An arginine projecting from a helix of bacterial adenylate kinase was the most distinctive residue of this site, a positive charge with several acidic residues nearby. The binder was a nanobody, numbered here sequentially along its chain rather than by an antibody scheme.

Target sequence: MRLILLGPPGVGKGTQGRRLSQVQGWALISTGEMLREAGTRGTPLGLEARRRMDAGQLVSDEIMIGLVRERTALDDASKGFVLDGFPRTVPQAEALDALLEERGQRLDAVVSLNAPETELVRRLSDRRECPVCKRAYNRGSSAPKNGAHCDDHPEVELKSRADDAPETVRERLKVYREQTAPLIDYYGRCGRLLEVTGLGEPDAVFRTMQEALAARQQDR

Starting nanobody: QVQLVESGGGSVQAGGSLRLSCAASGSISSLYQMAWFRQAPGKGREGVAVINDYGEYEDAVKGRFTISQDNAKNTLYLQMNSLKPEDTAMYYCAANSLKDLIGPVLRPLLYSYWGQGTQVTVSS

A model of the two together, with the target as the first chain:
Amino acid sequence: MRLILLGPPGVGKGTQGRRLSQVQGWALISTGEMLREAGTRGTPLGLEARRRMDAGQLVSDEIMIGLVRERTALDDASKGFVLDGFPRTVPQAEALDALLEERGQRLDAVVSLNAPETELVRRLSDRRECPVCKRAYNRGSSAPKNGAHCDDHPEVELKSRADDAPETVRERLKVYREQTAPLIDYYGRCGRLLEVTGLGEPDAVFRTMQEALAARQQDR
Amino acid sequence: QVQLVESGGGSVQAGGSLRLSCAASGSISSLYQMAWFRQAPGKGREGVAVINDYGEYEDAVKGRFTISQDNAKNTLYLQMNSLKPEDTAMYYCAANSLKDLIGPVLRPLLYSYWGQGTQVTVSS
């Protein structure tokens, strides 16, 4: 299947994307990783993207669309892929649709993971990490074995991240909603949007997502 | 813990240039967004430019200001050309570790680490 994965900070989007890749064999295509790896294959477009990023310049929509075109054409994406971080705008979504149509392909679903804001704020605010190894802990899903200390560094007290303060988290959620609202409308109108709860344990969320994807394949 | 220290501010005539530097130290390997903000007297802090995988500039400075970073990501720069009196402000370096957000991210509440600022004064 060819998917887009959407989800606010704290919903577990990265965990679910990695599991889809591992279980289904679909290539996980993160725009951040794609940009960081730009130029490593020596393509003219990849080298231009690297040059612009090294100069602190913006990567244009044309370059981003072209990088996605190159990445989705690789052999490891032939069985399907999961896009994370692209598209970010309706023009980019339209360009992706055109790119797939040129190949006789289509986007199968846009999976939108979601949870109530209060839960997302709680999850991120309750997150702790070891200042030495950066291992992350959360009371509800990956609690430390020794109370307030790192499992691997028992003398080291776990710390909250400055970026996980509730006020910062609410601003992160506001940015996410503003950025994604037009995309949600776009994909909702064309019948590709698939809402999936991010509430519960990661395994339960994954099963719910798999069931929703399976139901969509039967309808198509 | 991250510490940010700005330098390179000063006074310049309109049309002139300045280059600001921000030295980052401490646990900097986790940083993702590195940005310049500015605050004119009596106003709130406003974004100027950010460096991350995508980059972003405020419209008022596009073409005049350039953000850049050294390879070790220890030092953030702001090259400011064609300065105007309205560019007069205290300039702040700011950083966060938020990889989940892709512009617009020039919002002060997203940044947990701040320098003390360097003054830029542009006379007419």

All structures were computed, and each effect described rests on a prediction model's score for the interface, not on a measurement.

At the start, that arginine, target R172, formed a salt bridge with binder D100 and lay against binder L98, L101 and L110, all in CDR3. The same loop reached target R88, D163, E171 and E178, while CDR2 met target T31, L35 and G56. Each design was built on, and compared with, the best one so far, called the template.

## Design 1: L101I

L101I in CDR3 left the modelled interface essentially unchanged. Isoleucine lay against target R172 and V175, just as leucine had. The two are hydrophobic and equal in size, and the position apparently tolerated the shift in branching. The template kept L101.

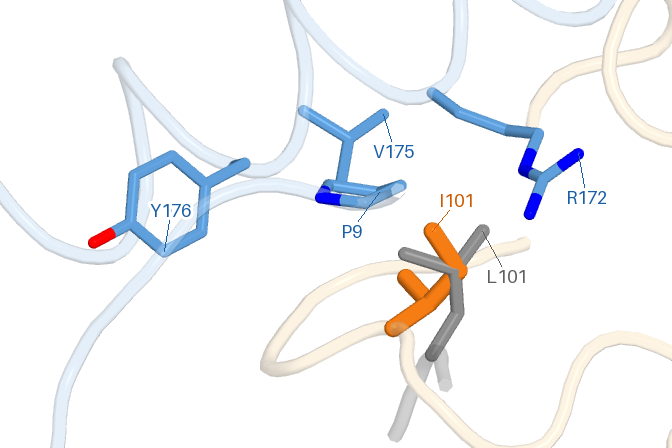
L101I beside target P9, R172, V175 and Y176, with the old side chain gray, the new one orange and target residues blue. Only one of the repeated predictions is pictured each time, with dashes for its possible hydrogen bonds; the description keeps to bonds found in a majority of the models.

## Design 2: L101Y, L110R, Y113T

With L101Y, L110R and Y113T together, the design underperformed severely in silico, and the complex could not be modelled with confidence. In the template, the two leucines had covered target R172, V175 and E171, while binder Y113 only grazed target A162. A bulky ring at 101 or a positive charge next to target R172 could have been disruptive, but the effects could not be separated. None was kept.

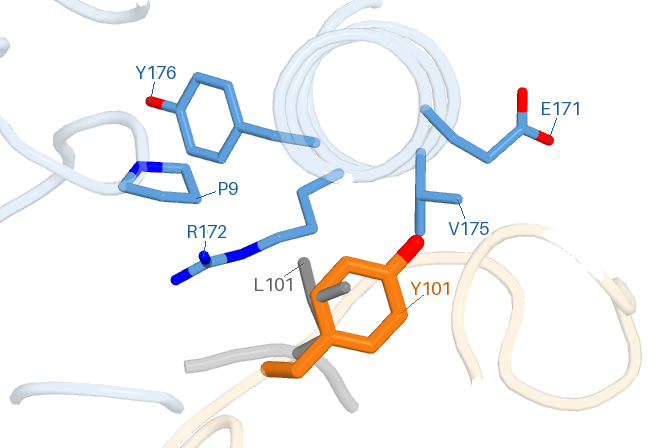
L101Y laid onto the earlier design's pose, near target P9, E171, R172, V175 and Y176.

## Design 3: S97H, I102Y, L110Y

The combination of S97H, I102Y and L110Y was predicted to bind far worse, and no reliable binding mode emerged. Binder S97 had made a backbone hydrogen bond to target D163, I102 had rested on target R88, and L110 on target E171 and R172. Three larger rings may have crowded the interface, though no single one could be blamed. The template stood.

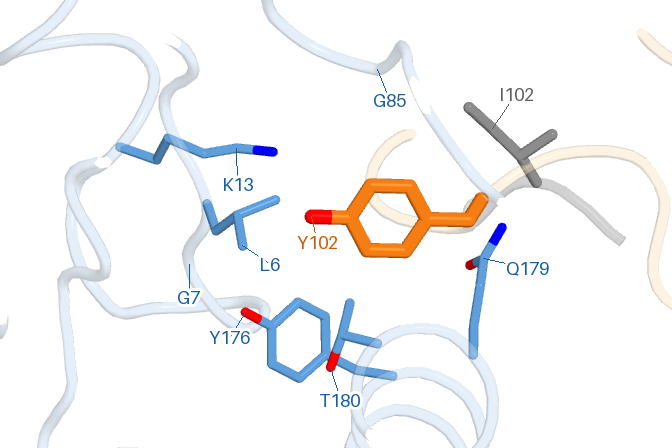
I102Y laid onto the earlier design's pose, with target residues including K13, Y176, Q179 and T180.

## Design 4: G103D

G103D was predicted to strengthen binding. Glycine had only brushed target R88 and Q179, whereas aspartate lay against R88 and formed a salt bridge with it. Placing a carboxylate beside this arginine plausibly explained the gain. In CDR2, binder Y54 also traded contact with target M64 for target G32. This design became the template.

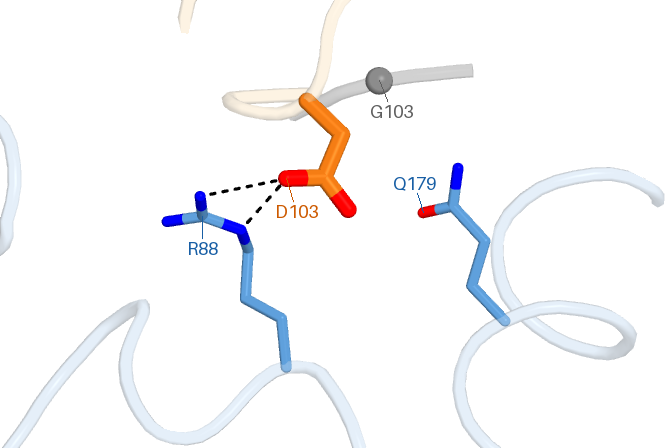
G103D with target R88 and Q179.

## Design 5: R107V

After R107V, the modelled interface deteriorated sharply, leaving no trustworthy pose. Binder R107 had stretched over target E171 and V175 and formed salt bridges with target E171 and E178. Valine is too short and uncharged to do the same. Those ion pairs seemed to matter more than any repulsion from nearby target K174, and R107 was retained.

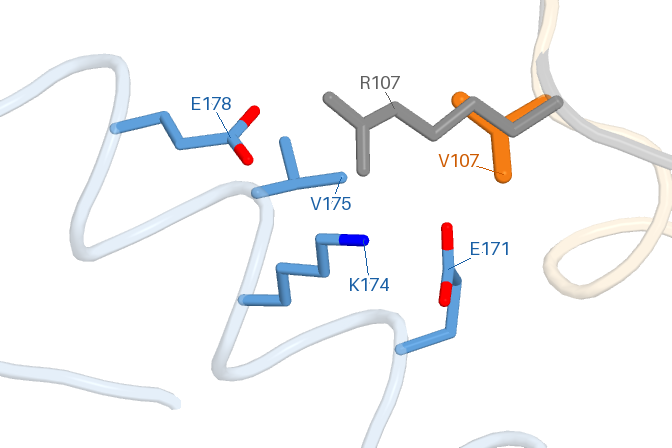
R107V laid onto the earlier design's pose, beside target E171, K174, V175 and E178.

## Design 6: E56Q, D100E, I102L

A design carrying E56Q, D100E and I102L outperformed the template in silico. The pose shifted. In CDR2, binder Q56 gave up the glutamate's salt bridge with target R88 and only skimmed target L58. Binder E100 kept the aspartate's salt bridge with target R172 and contact with P9, and also reached target Y176. Binder L102 left target T31 and settled against target R88 and Q179, making backbone hydrogen bonds to both.

Elsewhere, binder D103 exchanged its packing on target R88 for a backbone hydrogen bond to Q179, and binder L110 gained target V175. Backbone hydrogen bonds from binder S97 and L109 to target D163 and T168 were lost. CDR3 may have been better seated, but this comparison could not divide the credit. All three substitutions entered the template.

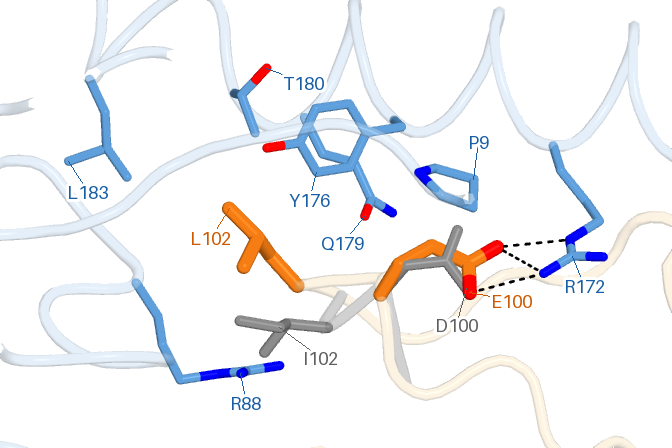
I102L and D100E, with the old binder laid onto the new pose, among target residues including P9, R88, R172, Y176 and Q179.

## Design 7: L110P

L110P was far inferior by the score and gave no dependable pose. Leucine had spanned target E171, R172 and V175. Proline has less reach, lacks a backbone NH and restricts the chain, so it may have both removed that packing and distorted CDR3. It was discarded.

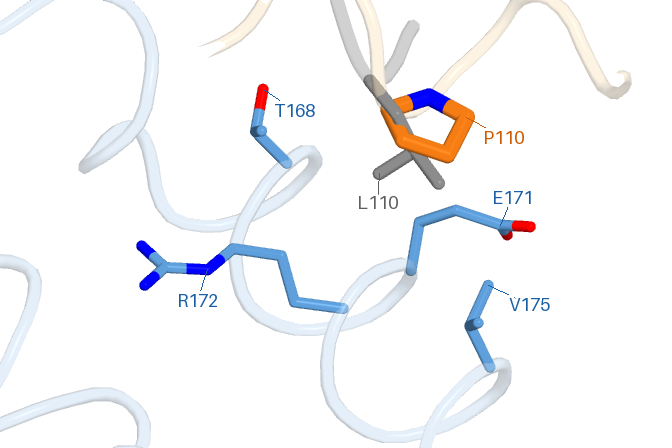
L110P near target T168, E171, R172 and V175.

## Design 8: E100D

E100D, a return to the starting residue, was predicted to weaken binding. Aspartate preserved the salt bridge with target R172 and the contact with P9 but no longer reached target Y176. Other contacts rearranged, with binder L110 losing target V175 and binder Y54 losing target T31 and R88. Because the charge was the same, glutamate's extra methylene appeared to be useful in this template. E100 stayed.

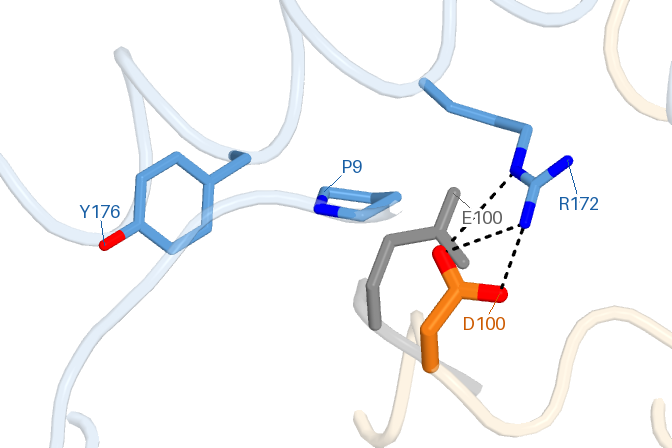
E100D with target P9, R172 and Y176.

## Design 9: S112L

S112L made no appreciable difference in silico. Leucine pressed against target A162 and D163, which serine had touched only lightly, and binder Y54 gained a hydrogen bond to target T31. A greasy side chain may have had little to gain next to an aspartate. The template kept S112.

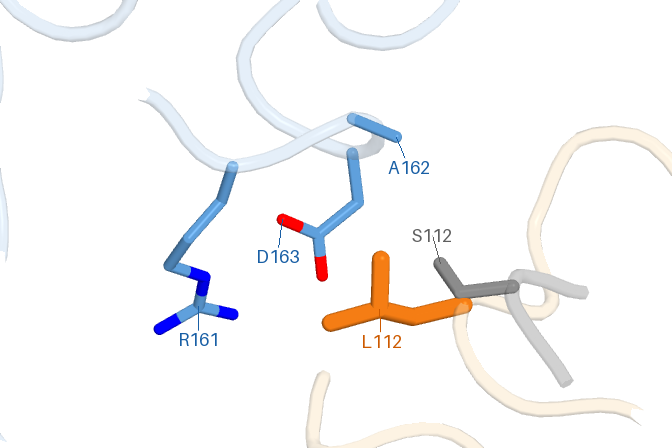
S112L beside target R161, A162 and D163.

## Design 10: L110F

The L110F design was predicted to bind about as well as the template. Phenylalanine covered the same target residues as leucine: E171, R172 and V175. Binder R107 lost its contact with target V175 and its salt bridge with E178, but also moved away from target K174, while binder S112 gained a hydrogen bond to target D163. These changes may have balanced out. A larger hydrophobe was evidently tolerated, but it was not adopted.

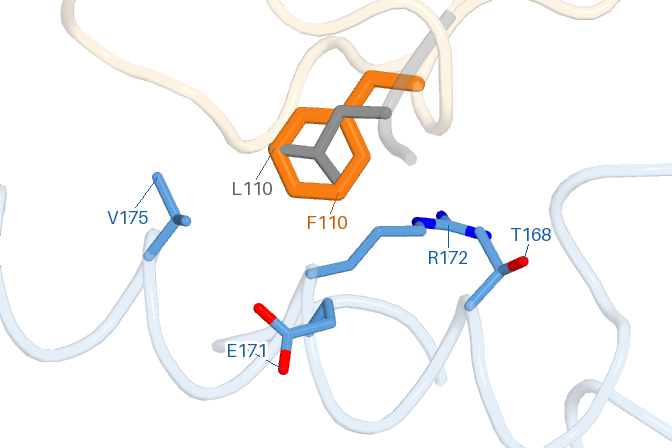
L110F against target T168, E171, R172 and V175.

## Design 11: L98Y

With L98Y, the design underperformed in silico. Tyrosine kept leucine's contacts with target D163 and R172 and added T168. Binder I51 and Y57 gained contacts along the target loop from G56 to L58, while binder Y54 lost target R88. The ring may have nudged the binder into a less favorable position, though the contacts gave no clear cause. L98 remained.

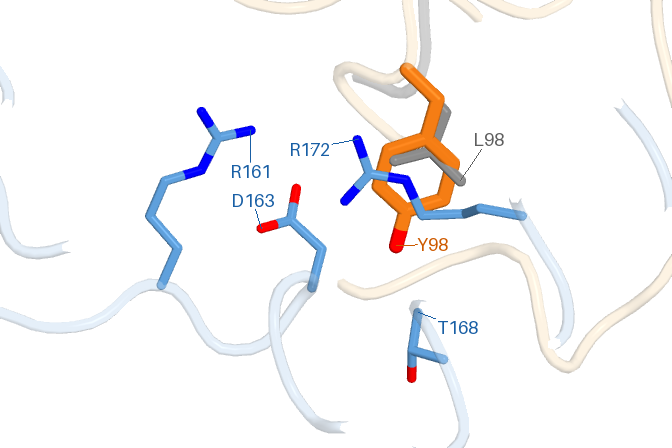
L98Y among target R161, D163, T168 and R172.

## Design 12: L109F

L109F was predicted to weaken binding greatly. Phenylalanine lay on target E167, T168 and E171, as leucine had, and no other contact changed. The contacts therefore did not explain the drop, although a rigid ring might fit this helix surface poorly. The template kept L109.

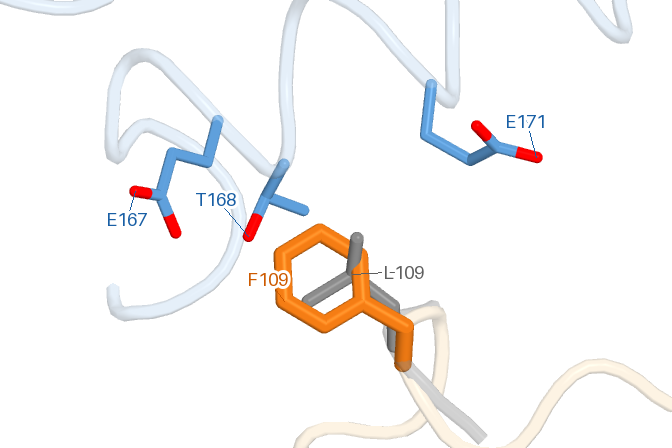
L109F beside target E167, T168 and E171.

## Design 13: L98D

The modelled interface deteriorated with L98D. Aspartate formed a new salt bridge with target R172 but lost leucine's contact with target D163. It may have been repelled by that acid, and the arginine already had a partner in binder E100. Together with L98Y, this suggested a preference for a medium-sized nonpolar side chain. Leucine was again retained.

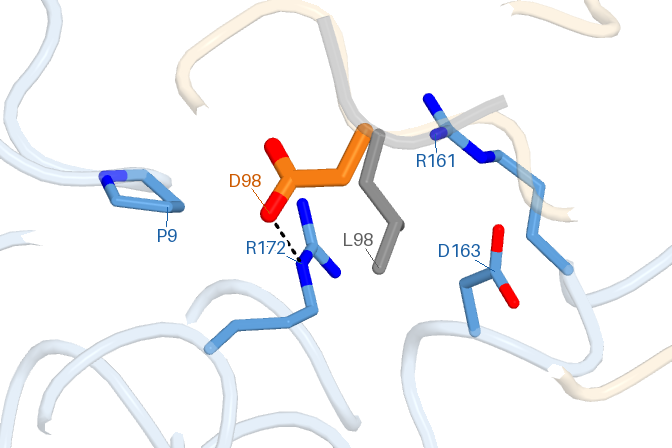
L98D near target P9, R161, D163 and R172.

## Design 14: Y32S

Y32S in CDR1 was level with the template by the score. Tyrosine had made a hydrogen bond to target R88, while the much shorter serine had no consistent contact. That bond seemed dispensable, perhaps because CDR3 also engaged the arginine. With nothing gained, Y32 stayed.

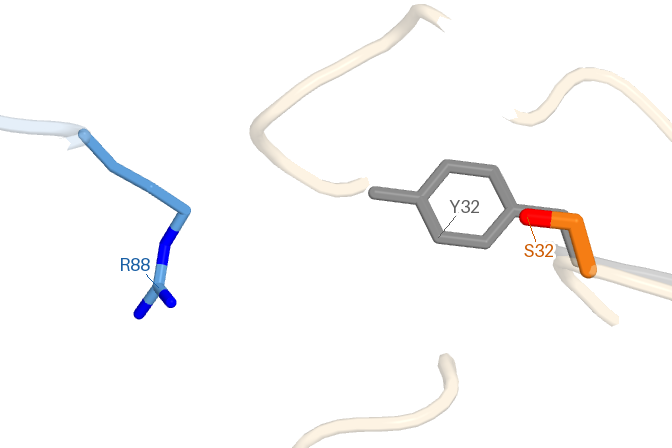
Y32S with target R88.

## Design 15: D53S

D53S in CDR2 was superior by the score. The binder's aspartate had made no persistent contact in the template, and serine only grazed target M53. The larger changes were elsewhere: binder Y54 formed a backbone-to-backbone hydrogen bond with target V59, framework Q69 met target G56, and framework N71 hydrogen-bonded to the backbone of target M53. Removing an unpaired charge may have let this face approach the target more closely. S53 joined the template.

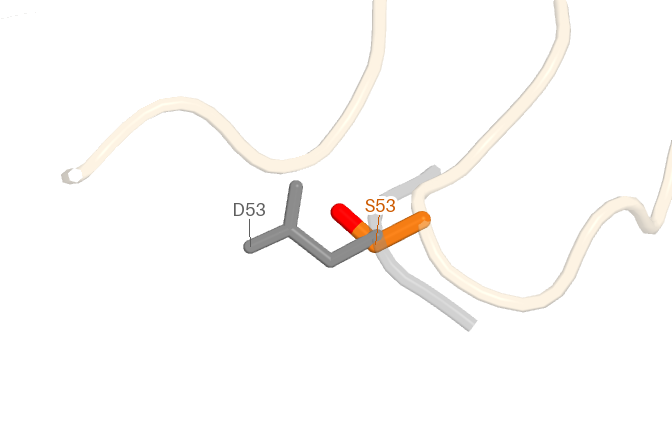
D53S, with no target residue close enough to be drawn.

## Design 16: I51Q, S53T, S112A

Together, I51Q, S53T and S112A were predicted to bind much worse. Binder Q51 skimmed target G56, as isoleucine had, and also Q57. Binder T53 lost serine's light touch on target M53, while binder A112 sat more firmly on target A162 and D163. Binder N71 lost a backbone hydrogen bond with target D54, binder Y32 its bond to target R88, and binder E100 its contact with target Y176. The losses suggested a broad loosening that could not be assigned to one substitution. None was kept.

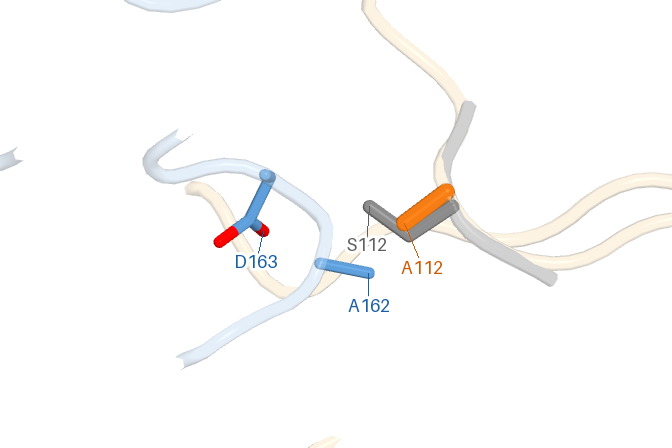
S112A beside target A162 and D163.

## Final design and target preferences

Design 15 was the best overall, carrying D53S, E56Q, D100E, I102L and G103D. It far outperformed the starting nanobody in silico, and its interface was predicted with confidence.

Final nanobody: QVQLVESGGGSVQAGGSLRLSCAASGSISSLYQMAWFRQAPGKGREGVAVINSYGQYEDAVKGRFTISQDNAKNTLYLQMNSLKPEDTAMYYCAANSLKELLDPVLRPLLYSYWGQGTQVTVSS

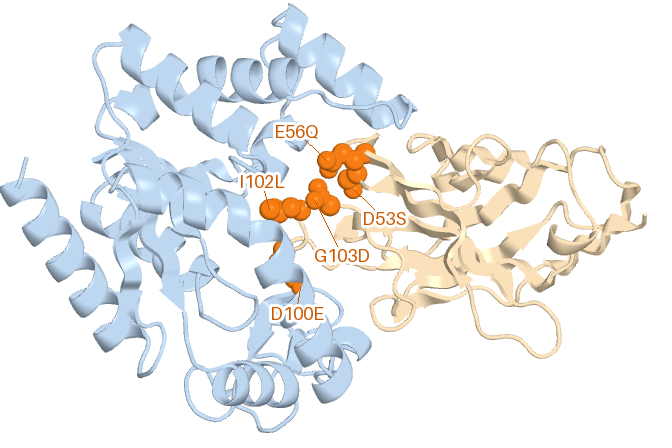
The final complex, with the target pale blue, the binder pale orange and side chains that differ from the start as orange spheres.

The predictions favored an interface carried mainly by CDR3. At binder position 100, they favored a glutamate long enough to pair with target R172 and reach Y176. At 107, they favored arginine facing target E171 and E178. Leucines at binder 98, 101, 109 and 110 provided the surrounding packing, with isoleucine tolerated at 101 and phenylalanine at 110.

Binder L102 and D103 held the region of target R88 and Q179, largely through backbone hydrogen bonds, although aspartate's advantage was first seen with a salt bridge to R88. On the second face, small, neutral serine was preferred to aspartate at binder 53, with binder Y54, Q69 and N71 meeting the target from M53 to V59. Binder positions 32 and 112 seemed more forgiving.

The predictions argued against shortening the acid at binder 100, valine at 107, proline at 110, phenylalanine at 109, and tyrosine or aspartate at 98. An added contact, even a salt bridge, did not by itself mean stronger predicted binding.